Engineer: What is the target, and which two chains do we start from?

Analyst: It is a histidine-containing phosphotransfer protein from Fabaceae, the legume family; such proteins relay phosphoryl groups in plant signalling. The sequence may be a single domain of it.

Engineer: Here are both, the second being a 67-residue minibinder.
Target sequence: MAEDKDALNKQLLDVIFCMKQEGMVDDHFIYVYSLRENTEDPFFLVALIPEFCSQAREVINQLTHALNNPLLVSCDTMKEYVYKVKGSALSLGASRMAQAFSHFQCAIDNASQEQCIIALNQAKHEFTSLEEKLHVIVQGYNVPEIQKANLCLLM
Starting binder sequence: MSKEEREKELKRFIEELREAIKFYKNGNKKIAYELKFMMKLMKRAAKQSGNEELIKLIDEAKELLKK

Here is the predicted structure of the unmutated complex.
């Protein structure tokens, strides 16, 4: 039981450090992950990750709609959507995704439909790649042995 | 993660929250959900560190969101 907890924790930490090694996340993500320690709610990150992914997906859908309907959605409204997802990504430490949305914002400022489409497709790619890794982390938290160990730490 | 590394990341949270509050005050009320999301992470950091500046900024953001 204790050995299984240690093996699962090592597996999750290995995933996280691989994400950092690839540049997908920065040290801020490692810091955010560490906040599960010494808290009344060690599962807070498991709850927040699906919330982040759901919101990012909605923003990407709204931006896709905006590019297909430029008379219906202003540049200022698109920039608000970008800030929304970029802010959440930065606060989580998802630096490569945040950078992709910064590039999209630049394309909006350049008033180039072609640049906007290319940049949004790259941002979608960065989100999808991140979501896959975040899903692995969420699944690791749902393993009963890790949940038991975390509950014991609270007791 | 070293004490210095944690302090760097805590400072980053402080700057991010300052910018989000500024953006919200400038009329971008549509980011209320994202500001709430950011604060969920930052509340944990504030409780763990006891950082007074972050606590003050979280309180300011809470008051803004009540409106």
């Amino acid at each position: 039981m204790a050995e299984d907890k240690d093996a699962l924790n090592k597996q999750l930490l290995d995933v996280i450090f691989c994400m950092k090694q690839e540049g997908m996340v920065d040290d801020h993500f490692i810091y955010v992950y560490s906040l599960r320690e010494n808290t009344e709610d060690p599962f807070f990150l498991v709850a927040l990750i699906p919330e982040f992914c759901s919101q990012a997906r909605e923003v990407i859908n709204q931006l896709t709609h905006a590019l297909n309907n430029p008379l219906l959605v202003s540049c200022d409204t698109m920039k608000e959507y970008v800030y929304k997802v970029k802010g959440s990504a930065l606060s989580l430490g998802a630096s490569r995704m945040a950078q992709a949305f910064s590039h999209f914002q630049c394309a909006i400022d350049n008033a180039s439909q072609e640049q906007c489409i290319i940049a949004l497709n790259q941002a979608k790619h960065e989100f999808t790649s991140l979501e896959e890794k975040l899903h692995v982390i969420v699944q690791g938290y749902n393993v009963p042995e890790i949940q038991k160990a975390n509950l014991c730490l609270l007791m | 993660m070293s004490k210095e590394e944690r302090e760097k990341e805590l400072k980053r949270f402080i700057e991010e929250l300052r910018e989000a509050i500024k953006f919200y005050k400038n009329g971008n009320k549509k980011i209320a959900y994202e500001l709430k999301f950011m604060m969920k992470l930052m509340k944990r950091a504030a409780k763990q560190s006891g950082n007074e500046e972050l606590i003050k900024l979280i309180d300011e953001a809470k008051e803004l969101l009540k409106k």
What does the site look like?

Analyst: It is mostly helical. The target's Y31, V32, L35, F44, L48 and F52 offer greasy and aromatic surface, while D26, D27, E51, E80 and K84 add charge. The binder covers it with helices 1 and 2. Nothing here has been made or tested in a laboratory: the structures are computed, and so is every effect on binding.

Engineer: The first step combines E9->T and F23->E on helix 1 with F37->T on helix 2. How does it fare?

Analyst: It ranks far lower than the parent sequence, which stays. Binder F37 sits against the target's L48, E51, F52 and S88; T37 instead hydrogen-bonds to E51 and Q55. T9 loses E9's contact with D27 and its hydrogen bond to H28, while E23 still touches Y83. Losing greasy contact at 37 may contribute, but the three substitutions can't be separated.

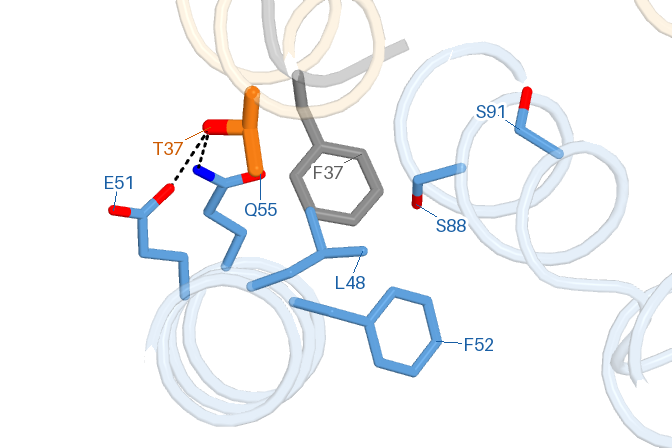
The binder's F37->T, with the old side chain in gray, the new one in orange and the target's L48, E51, F52, Q55, S88 and S91 in blue. Only one of the repeated predictions is pictured each time, with dashes for its possible hydrogen bonds; only those that persist from model to model count as bonds in the text.

Engineer: Next, E9->H alone, on helix 1.

Analyst: This one is predicted to improve binding, and it joins the parent sequence. E9 touches the target's D27, H28 and Y31 and hydrogen-bonds to H28, but its negative charge lies close to D27's. H9 keeps all those contacts. Removing the like charge is the likely reason.

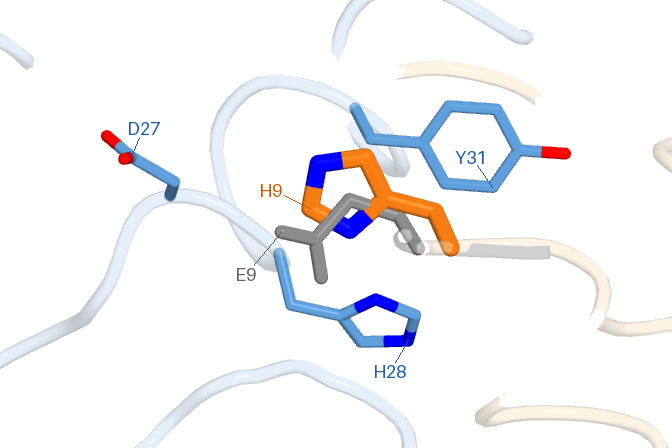
The binder's E9->H beside the target's D27, H28 and Y31.

Engineer: Then F13->D and E16->Y on helix 1, with A45->L on helix 2.

Analyst: The set underperforms badly in silico, so the parent sequence is unchanged. Before the step, F13 nestles against the target's H28, Y31 and S91, E16 reaches L90 and S91, and A45 touches L35. Afterwards the model can't place the binder reliably, so there are no new contacts to read. A charged D in F13's aromatic surroundings is a plausible culprit, though not an isolated one.

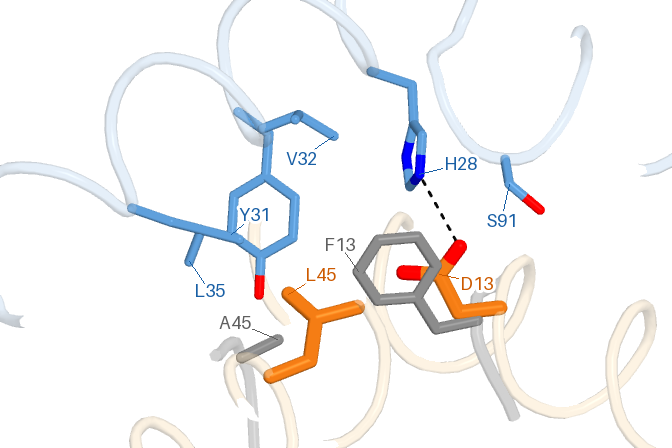
The binder's F13->D and A45->L, near the target's H28, Y31, V32, L35 and S91.

Engineer: What about F23->Y on helix 1 with K40->Y and K47->H on helix 2?

Analyst: It ranks level with the parent sequence and isn't carried forward. Y23 keeps F23's contact with the target's Y83. K40 gives up its salt bridge to E51, but Y40 gains a hydrogen bond to D41 and contact with F44 and A47, still touching L48. H47 loses K47's salt bridge to E40. Gains and losses may simply offset each other.

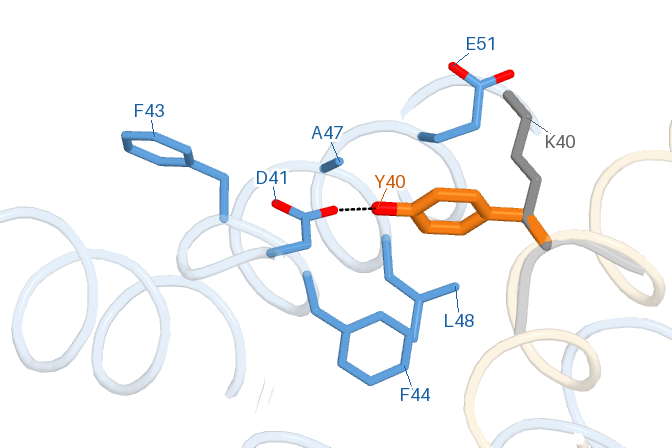
The binder's K40->Y, with the target's D41, F43, F44, A47, L48 and E51.

Engineer: And N28->Y, a single substitution in the loop between helices 1 and 2?

Analyst: No real change is predicted, so the parent sequence stands. N28 has only a faint contact with the target's E80, and the larger Y28 rests against it properly. Nearby, however, the binder's K30 swaps its salt bridge with E80 for a backbone hydrogen bond, and R44 loses its hydrogen bond to T39. Those losses may cancel the gain.

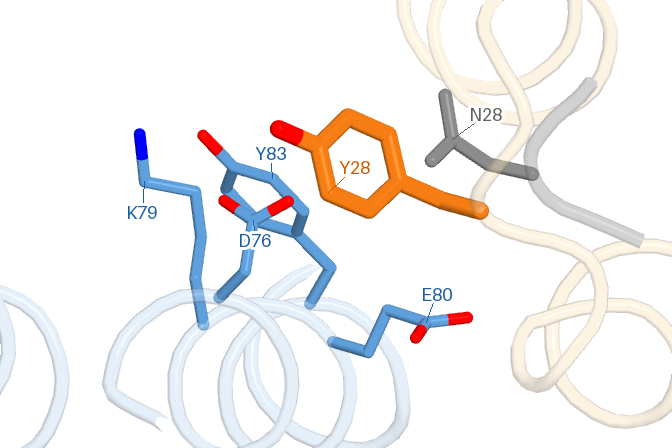
The binder's N28->Y near the target's D76, K79, E80 and Y83.

Engineer: The next step takes Y33->S and M38->Q on helix 2, plus K56->D on helix 3.

Analyst: It outperforms the parent sequence in silico, and all three substitutions are kept. Y33 hydrogen-bonds to the backbone of the target's E51 and touches Q55; S33 hydrogen-bonds to K84 instead. M38 scarcely meets S91, whereas Q38 hydrogen-bonds to it. Residue 56 has no steady contact either way. A polar partner for polar S91 makes sense, but the gain belongs to the set.

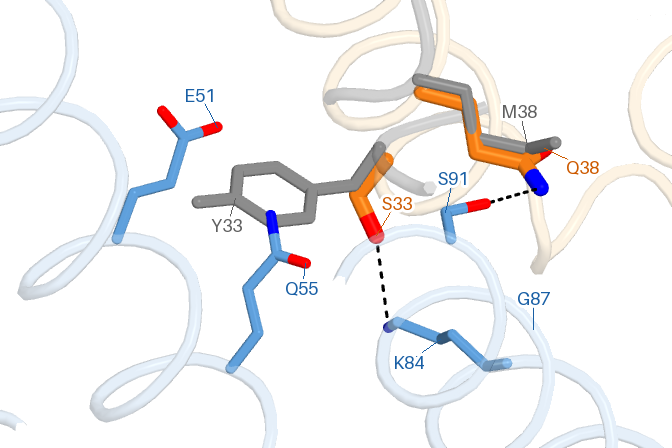
The binder's Y33->S and M38->Q, with the target's E51, Q55, K84, G87 and S91.

Engineer: Now L10->V and F13->I on helix 1, with L41->V on helix 2.

Analyst: Binding is predicted to be impaired, and the parent sequence remains. I13 still touches the target's H28 and Y31 but loses S91. V41 likewise keeps V32 and L48 and loses S91, and Q38's hydrogen bond to S91 goes too. V10 grazes Y31 just as L10 does. Smaller or non-aromatic side chains probably fill this area less well.

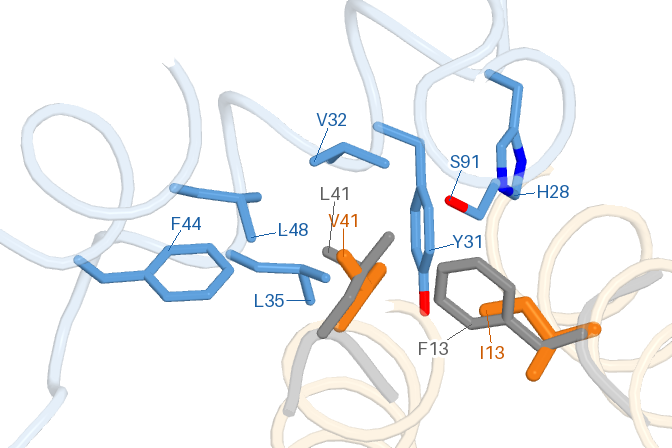
The binder's L41->V and F13->I, with the target's H28, Y31, V32, L35, F44, L48 and S91.

Engineer: Helix 1 again: L10->E, F13->L and E19->L.

Analyst: This ranks lower, so nothing carries over. L13 holds on to the target's H28 and Y31 but not S91. E10 still only grazes Y31. At 19, a backbone hydrogen bond to Y83 gives way to side-chain contact with the same residue. The loss of F13's aromatic ring may matter, though the other two substitutions cloud the picture.

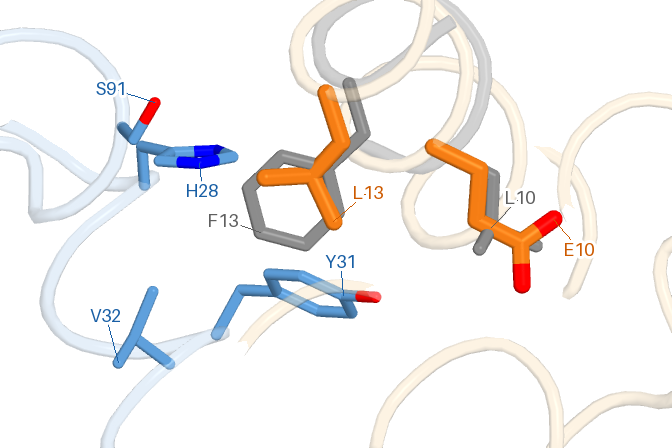
The binder's F13->L and L10->E, with the target's H28, Y31, V32 and S91.

Engineer: And F23->I on helix 1 with F37->Y and A45->W on helix 2?

Analyst: It falls far below the parent sequence, which stays. Y37 retains the target's L48, F52 and S88 but loses E51. I23 keeps Y83 and drops E80. W45 touches Y31 and L35, as A45 does. These modest changes don't account for so large a drop; crowding by the much bulkier W45 is one possibility.

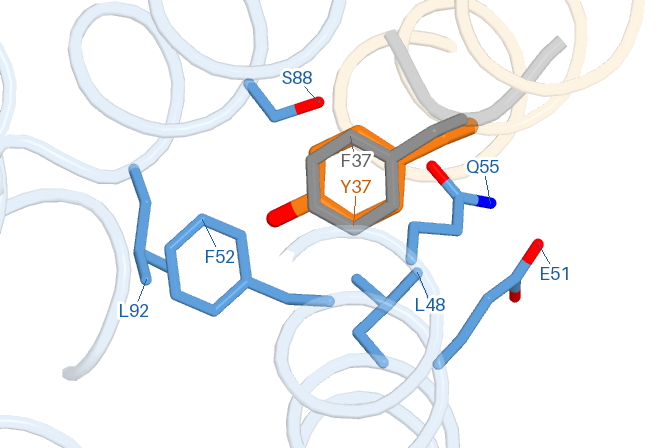
The binder's F37->Y, with the target's L48, E51, F52, Q55, S88 and L92.

Engineer: Next come F23->L on helix 1, N28->Y in the loop and E34->T on helix 2.

Analyst: The trio ranks higher and becomes part of the parent sequence. L23 keeps the target's Y83 though not E80. Y28 now hydrogen-bonds to D76 and touches E80 and Y83. E34 lies against K84; T34 hydrogen-bonds to K84's backbone and touches G87. The added polar contacts may help, but no single substitution can claim the credit; N28->Y alone made no difference in an earlier background.

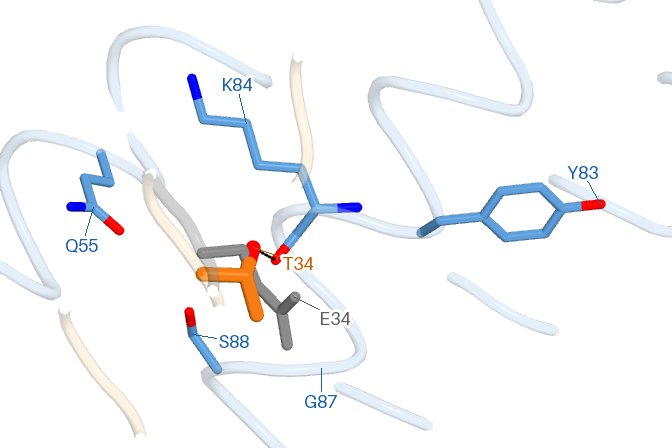
The binder's E34->T, with the target's Q55, Y83, K84, G87 and S88.

Engineer: What does F13->Q do by itself on helix 1?

Analyst: It is predicted to impair binding severely, and the parent sequence keeps F13. Q13 hydrogen-bonds to the target's H28, but F13's contacts with H28, Y31 and S91 are gone. The binder's H9 also loses D27 and its hydrogen bond to H28. A polar side chain seems a poor replacement for an aromatic one here.

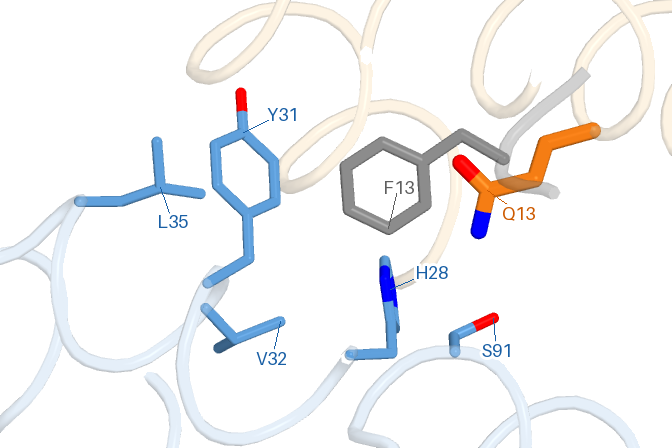
The binder's F13->Q, near the target's H28, Y31, V32, L35 and S91.

Engineer: Then R12->Y on helix 1, with K30->R and Q48->L on helix 2?

Analyst: The result is a tie, and the parent sequence is retained. Y12 loses R12's salt bridge with the target's D26, but keeps H28 and the hydrogen bond to L90's backbone. R30 adds a salt bridge to E80 and a hydrogen bond to Y81. L48 gives up hydrogen bonds to E37 and to L35's backbone, touching N38 instead. Gains and losses may balance.

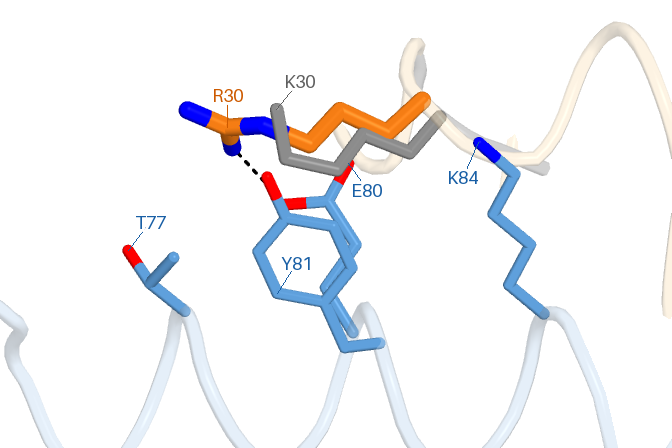
The binder's K30->R, with the target's T77, E80, Y81 and K84.

Engineer: F13->Q returns, now with I31->V and Q48->L on helix 2.

Analyst: This time it ranks about even with the parent sequence, which still stands. Q13 stays against the target's H28 and Y31 and hydrogen-bonds to Y31, contacts largely missing when the substitution is made alone. V31 keeps Y83 but loses K84, and L48 loses its hydrogen bonds. Retained contact at 13 may soften the penalty; why the binder settles differently is unclear.

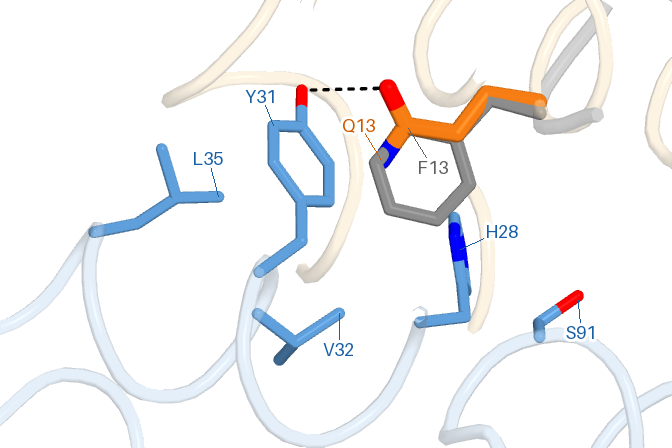
The binder's F13->Q in this combination, with the target's H28, Y31, V32, L35 and S91.

Engineer: Now H9->Q and R12->F on helix 1, with T34->L on helix 2.

Analyst: Little separates it from the parent sequence, so nothing is adopted. Q9 still hydrogen-bonds to the target's H28 but loses D27. F12 trades the salt bridge to D26 for greasy contact with L90. L34 swaps its backbone-directed hydrogen bond for contact with Y83, K84, G87 and S88. Greasy contact may be offsetting the lost polar links.

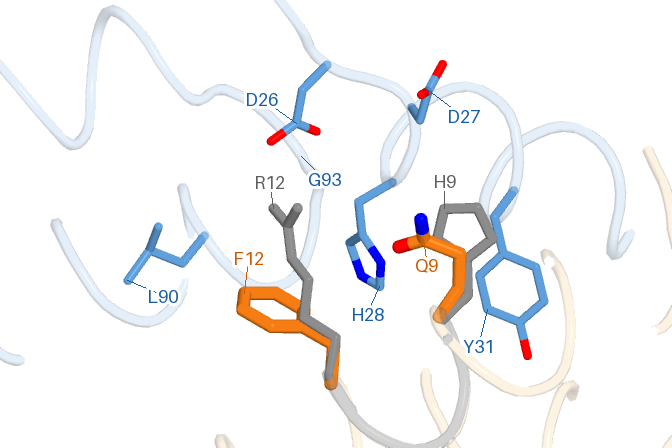
The binder's H9->Q and R12->F, with the target's D26, D27, H28, Y31, L90 and G93.

Engineer: What about K30->R alone, at the start of helix 2?

Analyst: It makes no clear difference, and K30 stays. R30 keeps the backbone hydrogen bond to the target's E80 and adds a side-chain salt bridge there, plus a hydrogen bond to Y81. Elsewhere, Q48 loses its bond to L35's backbone. K and R carry the same charge, so a small effect is unsurprising.

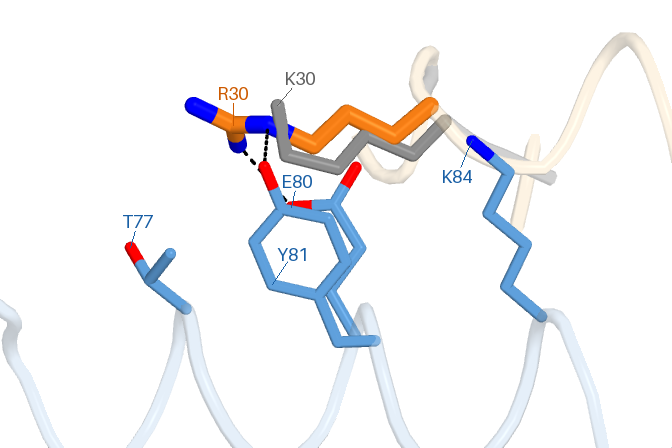
The binder's K30->R as a single substitution, with the target's T77, E80, Y81 and K84.

Engineer: And K30->R joined by K40->H and Q48->A, all on helix 2?

Analyst: Again the two rank alike, leaving the parent sequence as it is. R30 makes the same added contacts with the target's E80 and Y81. H40 keeps L48 but loses the salt bridge to E51, and A48 gives up its hydrogen bonds. The new polar contacts may compensate for the lost ones.

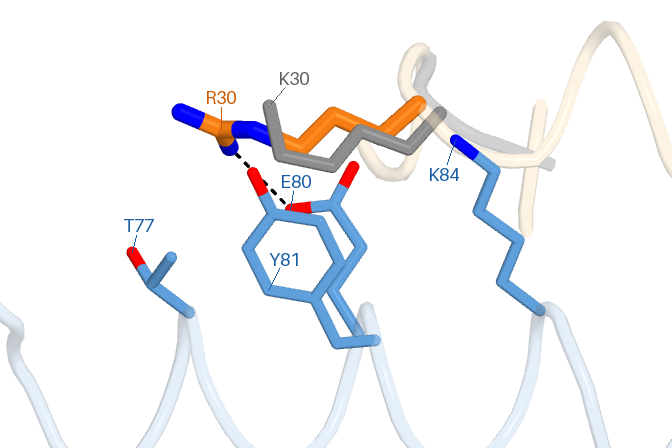
The binder's K30->R in this combination, with the target's T77, E80, Y81 and K84.

Engineer: Next, F13->V on helix 1 with K29->N and R44->N on helix 2.

Analyst: It ranks far lower, and the parent sequence holds. V13 keeps the target's S91 but loses H28 and Y31. N44 still touches F44, yet loses the hydrogen bonds to T39 and L35's backbone. N29 keeps its backbone bond to E80. Shorter side chains at 13 and 44 reach less of the target, a likely but shared cause.

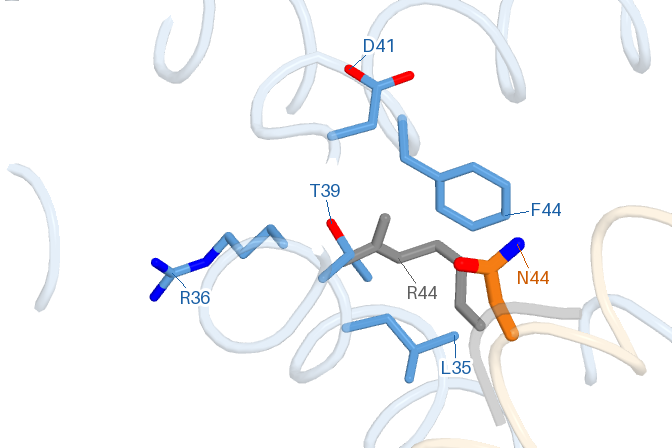
The binder's R44->N, with the target's L35, R36, T39, D41 and F44.

Engineer: So which sequence comes out on top?

Analyst: The parent sequence as it now stands, carrying E9->H, Y33->S, M38->Q, K56->D, F23->L, N28->Y and E34->T. It is predicted to bind far better than the starting binder.
Best binder sequence: MSKEEREKHLKRFIEELREAIKLYKNGYKKIASTLKFQMKLMKRAAKQSGNEELIDLIDEAKELLKK

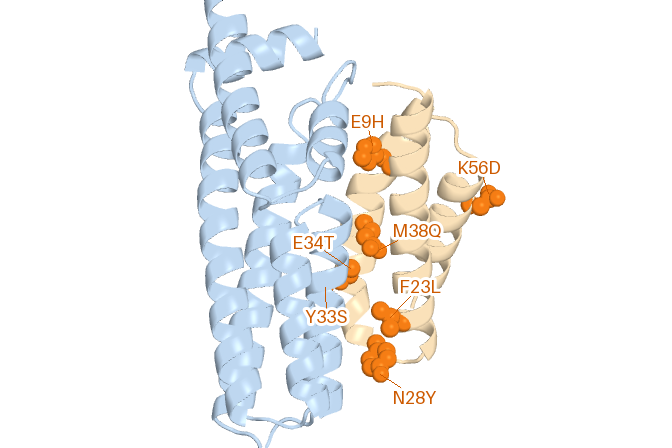
The whole final complex, with the target in pale blue, the binder in pale orange and the side chains that differ from the start as orange spheres.

Engineer: What does this target want from a binder?

Analyst: The predictions favor an aromatic F at 13, against the target's H28 and Y31. D, I, L and V there all come in lower-ranking sets, and Q fails alone, although it breaks even in one combination. They also favor F at 37, over L48 and F52; T and Y both appear in sets that fall far. L41 and a small A45 look worth keeping, on similarly shared evidence.

Near D27, avoid negative charge: H9 is the clearest single gain. Polar side chains suit the edge, with Q38 meeting S91 and T34 meeting K84's backbone, though both arrive in groups. R44, which reaches T39 and L35's backbone, is probably best left alone.

Other positions look forgiving. R12, K40 and Q48 all change in sets that rank level, and K30->R adds contacts without a predicted gain. An extra salt bridge or hydrogen bond, then, is no guarantee of better predicted binding.